Designing a minibinder for NusB

A tyrosine on one of the target's helices marks this site, with a leucine one turn along, a glutamate in the following loop and a histidine on the next helix. The target is the transcription antitermination protein NusB from a Burkholderiales bacterium, and the binder is a helical protein of 67 residues. All structures and outcomes here are a model's predictions, plausible but untested by experiment.

Target sequence: MASDKSDRAAGGGKTSRRRSREFAAQGIYQWLLSAETPDRILAHLAEREDFARADAEHCSALIRGAIREVEALRTALAPHLDRPINALSPVEHAILLLATFELTRHLEIPRRVVINEAIEIAKRFGGADGYKYVNGVLDRLAKIARAAEQ

Starting binder: NKEKKKKIEKYFQKAVKYYKKGDDAKAKKALKKFFKLIKELKKDDPEYYRKQFRRGANLNAKVAGFN

The binder meets the target with its second helix, its third helix and its C-terminal tail. Every swap is in the binder, and each variant is made from and compared with the current lead, initially the starting design.

Problem: What does A57→H do in the third helix?

Solution: The variant is far less likely to bind, by the model. Binder A57 rests against target H44, but with histidine there the binder has no reliable placement. The ring may be too large for the gap.

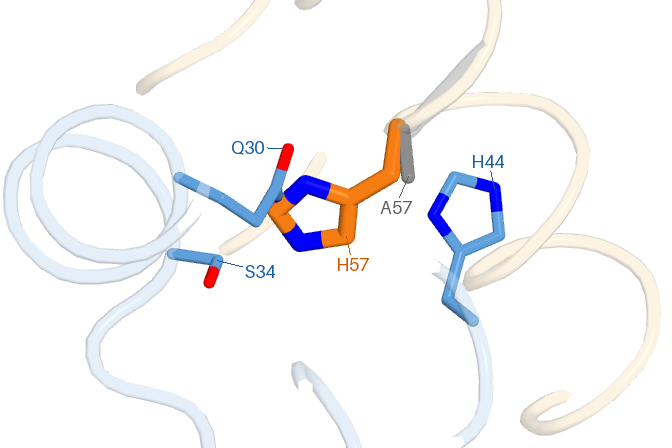
A57→H overlaid on the earlier pose near target Q30, S34 and H44, with the old side chain gray, the new one orange and target residues blue. Throughout, dashed lines are the polar contacts of just the one model drawn; some don't hold up in repeat predictions, and the text doesn't count them.

Problem: How does the pair F53→D/N67→Q fare?

Solution: The model makes binding much less likely and cannot settle on a pose. Binder F53 lies against target Q30, E36, R40 and H44, while N67 in the tail has a backbone hydrogen bond with target R48. Putting a short acid in the ring's place, near target E36, is the likelier cause, though the swaps are not separated.

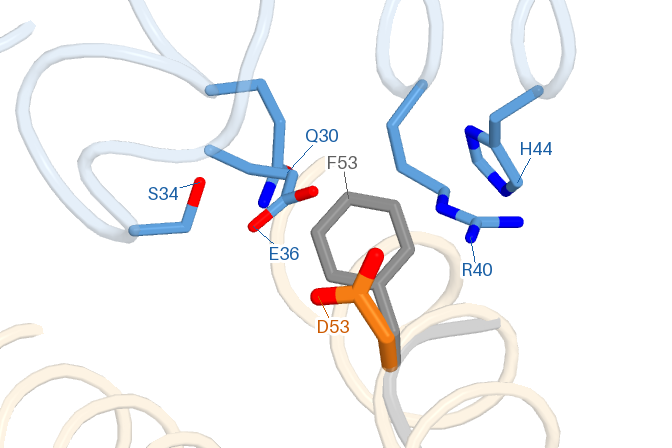
F53→D overlaid on the earlier pose near target Q30, E36, R40 and H44.

Problem: What follows from K42→Y in the second helix?

Solution: This variant is less likely to bind, by the model, and its placement is uncertain. Binder K42 forms a salt bridge with target E36, a charge pairing that neutral tyrosine cannot supply.

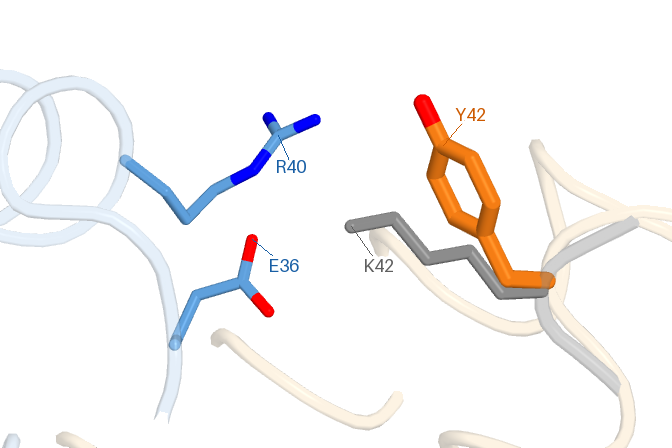
K42→Y overlaid on the earlier pose near target E36 and R40.

Problem: And A64→P, late in the third helix?

Solution: The predicted chance of binding falls sharply. Binder A64 touches target Y29, whereas the proline variant has no dependable pose. Proline lacks the backbone NH that a helix uses and may distort this stretch.

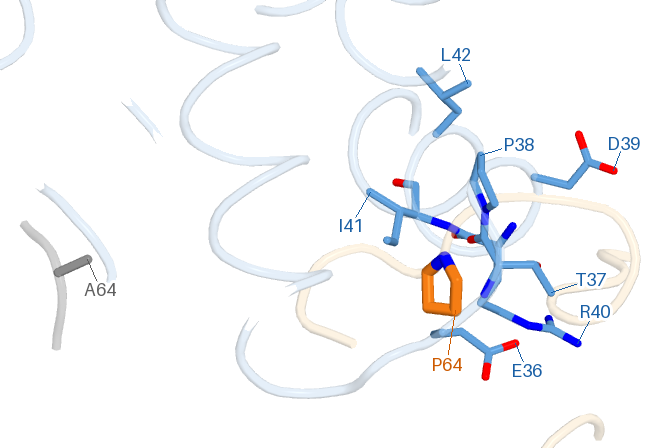
A64→P overlaid on the earlier pose, with target E36 through L42 drawn.

Problem: What about A57→S?

Solution: By the model, the variant is far less likely to bind, again without a settled pose. Serine is little larger than alanine, so bulk cannot be the whole story here. The spot against target H44 seems to want a side chain that is both small and nonpolar, and alanine also favors a helix more than serine does.

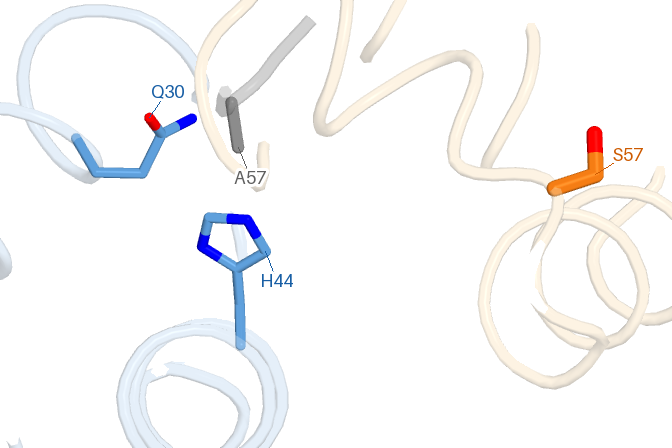
A57→S overlaid on the earlier pose near target Q30 and H44.

Problem: What does L31→F change in the second helix?

Solution: The variant is more likely to bind, by the model, and becomes the current lead. Binder L31 only grazes target L33, while the larger phenylalanine lies against it, plausibly burying more nonpolar surface. Binder K39 also gains contact with target E36, and K28 loses touch with target Y29.

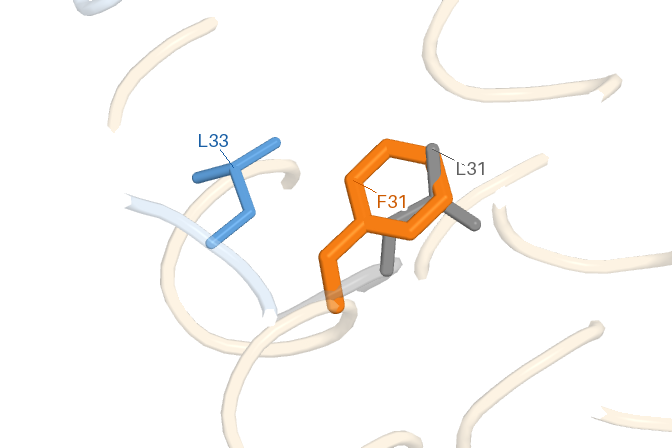
L31→F beside target L33.

Problem: How does F53→W compare?

Solution: Binding becomes much less likely in the model. Tryptophan keeps the contacts with target E36, R40 and H44, reaches I41 and hydrogen bonds to S34, but leaves Q30. Binder A57 gains a backbone hydrogen bond with target Q30. However, binder K28 comes away from target L33, and K39 loses its hydrogen bonds to the backbone of target S34 and A35. The larger ring may push the second helix out of place.

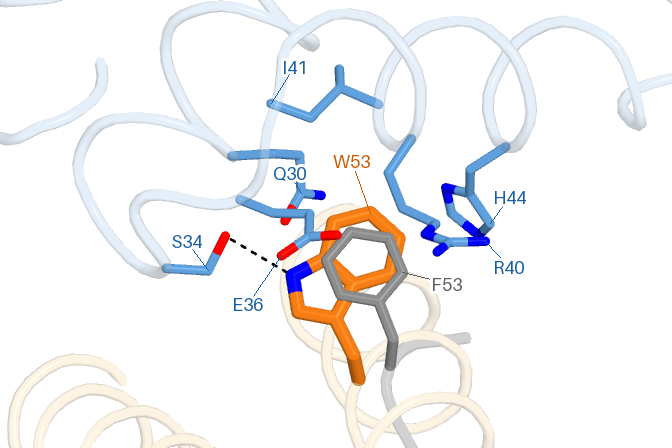
F53→W among target Q30, S34, E36, R40, I41 and H44.

Problem: What is the effect of F35→V?

Solution: The model rates this variant far less likely to bind. In the current lead, binder F35 sits against target S34, and with valine no clear pose emerges. A short, branched side chain probably cannot fill the ring's space, and it suits a helix less well.

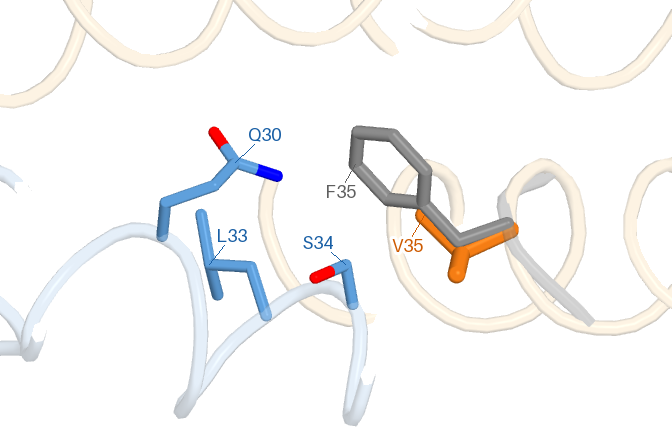
F35→V overlaid on the earlier pose near target Q30, L33 and S34.

Problem: What happens with K32→R/A57→S?

Solution: The pair leaves the binder much less likely to bind, by the model, and without a reliable placement. In the current lead, binder K32 touches target L33 and A57 touches target H44. The serine alone had a similar effect earlier, so little can be learned about the arginine.

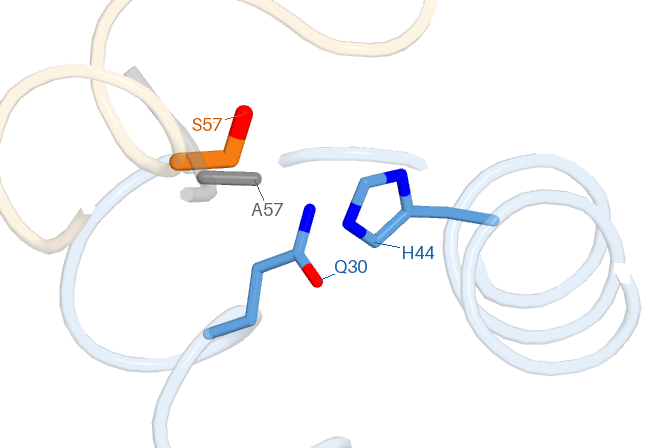
A57→S near target Q30 and H44.

Problem: What comes of A61→F in the third helix?

Solution: Modelled binding is far less likely. Binder A61 only brushes target Q26, whereas phenylalanine meets target Q26, H44, L45 and R48. The added contacts do not explain the result, though the ring may crowd a largely polar patch.

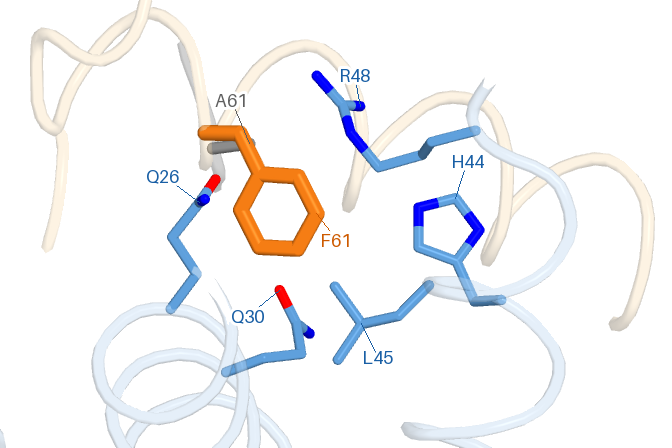
A61→F among target Q26, Q30, H44, L45 and R48.

Problem: How does A64→F/F66→W turn out?

Solution: By the model, it is much less likely to bind. Binder F64 extends beyond target Y29 to L33 and P90. Binder W66 keeps the old ring's contacts with target A25, Q26, Y29 and F125 and adds V91 and I121. Yet its backbone hydrogen bond with target R48 goes, as does the bond from binder N58 to target H44. The combined bulk may displace this end of the binder, but neither swap can be blamed individually.

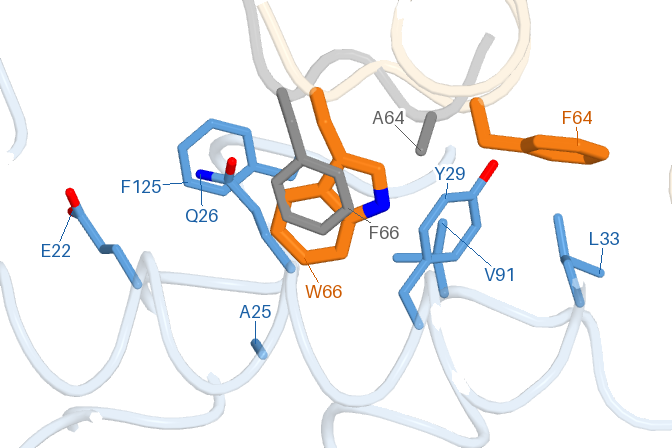
A64→F/F66→W near target A25, Q26, Y29, L33, V91 and F125.

Problem: What does K28→H do in the second helix?

Solution: The model finds this variant more likely to bind, so it becomes the current lead. Binder K28 touches target L33 and P90. Histidine keeps both, and also leans on target Y29 and hydrogen bonds to it, while binder K39 loses contact with target E36. A compact ring with polar nitrogens seems well matched to a tyrosine flanked by nonpolar residues.

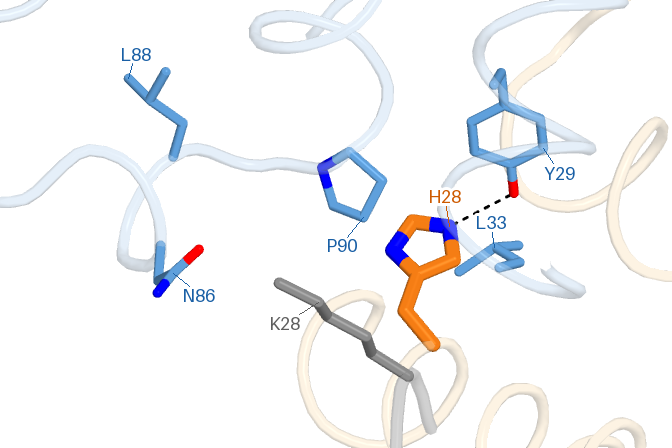
K28→H near target Y29, L33 and P90.

Problem: What about Y49→L in the third helix?

Solution: It is less likely to bind, by the model. Binder Y49 hydrogen bonds to target E36, but leucine has no polar group and makes no lasting contact. Binder K42 also loses its salt bridge with target E36, and K39 its hydrogen bond to the target S34 backbone, suggesting that these polar links support one another.

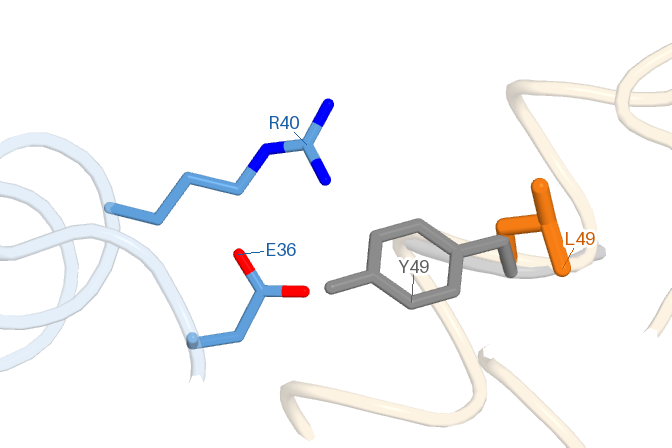
Y49→L near target E36 and R40.

Problem: How does F35→Y/F53→L fare?

Solution: The predicted likelihood of binding drops steeply. Binder Y35 stays against target L33 and S34 and adds a hydrogen bond to Q30, but binder L53 retains only target E36, leaving Q30, R40 and H44. Binder R54 gains contact with target H44, while K39 loses its bond to the target A35 backbone and K42 its salt bridge. The smaller residue at 53 looks the likelier cause, though it is not tested alone.

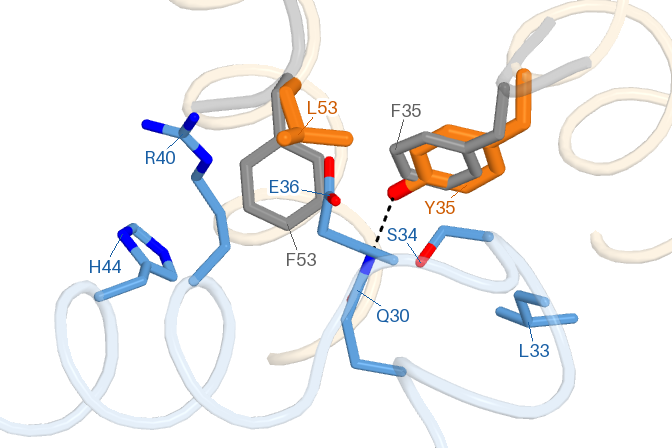
F35→Y/F53→L near target Q30, L33, S34, E36, R40 and H44.

Problem: What follows from K32→R/N60→F?

Solution: This variant is far less likely to bind in the model. Binder R32 still touches target L33 and adds a hydrogen bond to the target L32 backbone. Binder N60 touches target Y29 and L33, with a hydrogen bond to Q30 and a backbone one to Y29, and phenylalanine keeps only the touch on Y29. Binder R54 meets target H44, but K39 loses its bond to the target S34 backbone. The ring may hold the third helix away from the target, although the arginine could share the blame.

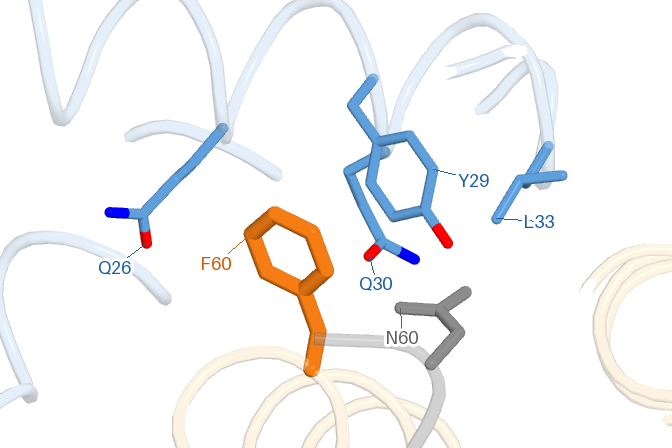
N60→F near target Q26, Y29, Q30 and L33.

Problem: What does F66→H do in the tail?

Solution: Binding is much less likely, by the model. Binder F66 nestles against target A25, Q26, Y29 and F125, whereas histidine holds no stable contact, and binder K39 regaining target E36 does not compensate. This mostly nonpolar patch probably disfavors the smaller, more polar ring.

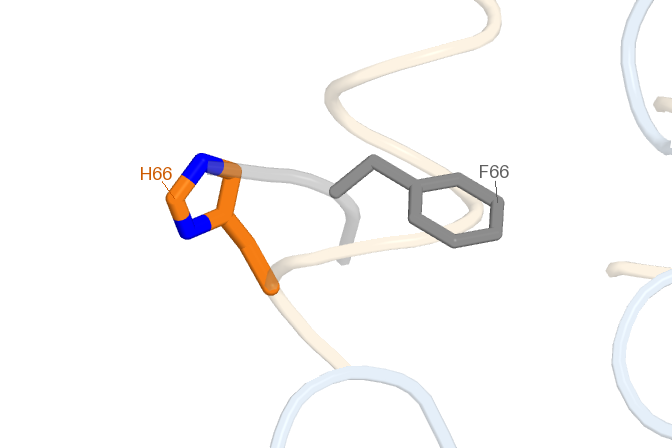
F66→H with the old binder overlaid on the new pose and no target residue near enough to draw.

Problem: And N60→A?

Solution: The variant is more likely to bind, by the model, and takes over as the current lead. Alanine gives up the hydrogen bond to target Q30 and the contact with L33, but still touches target Y29 and keeps the backbone hydrogen bond with it. Binder R54 gains contact with target H44. The asparagine side chain thus seems dispensable, and a small, helix-favoring residue may seat the backbone better.

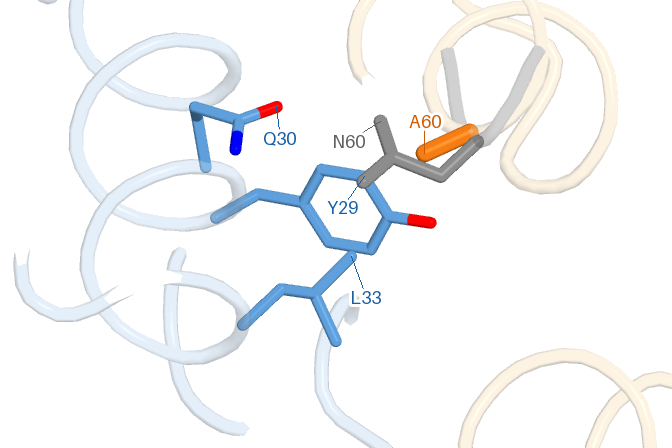
N60→A near target Y29, Q30 and L33.

Problem: What happens with Y49→H/A64→G?

Solution: The model judges it more likely to bind, and both swaps are carried forward. At binder position 49, the hydrogen bond moves from target E36 to target R40. At 64, glycine trades side-chain contact with target Y29 for a backbone hydrogen bond, perhaps by allowing a closer approach. Binder F66 reaches target V91, while K39 loses its bond to the target S34 backbone and A60 keeps only its backbone bond with target Y29. The credit cannot be divided between the swaps.

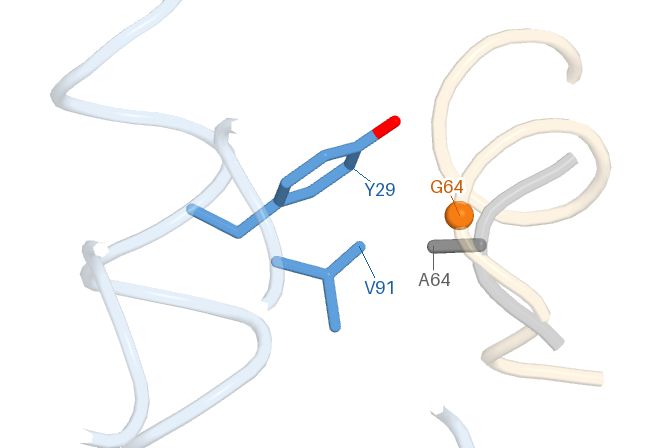
A64→G near target Y29 and V91.

That variant is the best overall, carrying K28→H/L31→F/Y49→H/N60→A/A64→G. By the model, it is far more likely to bind than the starting design, and its interface is predicted with confidence.

Final binder: NKEKKKKIEKYFQKAVKYYKKGDDAKAHKAFKKFFKLIKELKKDDPEYHRKQFRRGANLAAKVGGFN

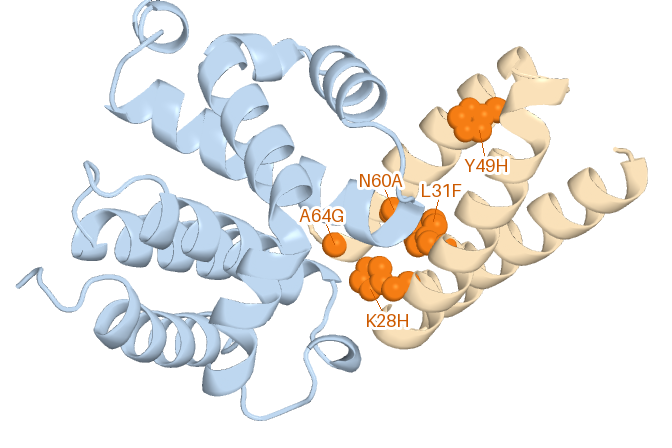
The final complex, with the target pale blue, the binder pale orange and the side chains that differ from the start as orange spheres.

The predictions favor a binder that surrounds target Y29, with histidine at binder position 28 and small residues at 60 and 64, whose backbones hydrogen bond to the tyrosine. They favor phenylalanine at binder 35 against target Q30, L33 and S34, at 53 between target Q30, E36, R40 and H44, and at 66 by target A25, Y29, V91 and F125. Phenylalanine is also preferred at 31, although its contact with target L33 is not evident in the final interface.

Around the target's loop, the model favors lysine at binder 42 to pair with target E36 and a hydrogen-bonding ring at 49. Binder R54 and N58, never swapped, add polar links to target E47 and H44. Alanine suits binder positions 57 and 61.

The predictions argue against a larger or polar residue at binder 57, a bulky ring at 61, proline at 64, and resizing the phenylalanines or making their sites polar with a smaller side chain. Large rings at 60 and 64 are also suspect, though tried only alongside other swaps. On this target, a close fit appears to matter more than extra contacts.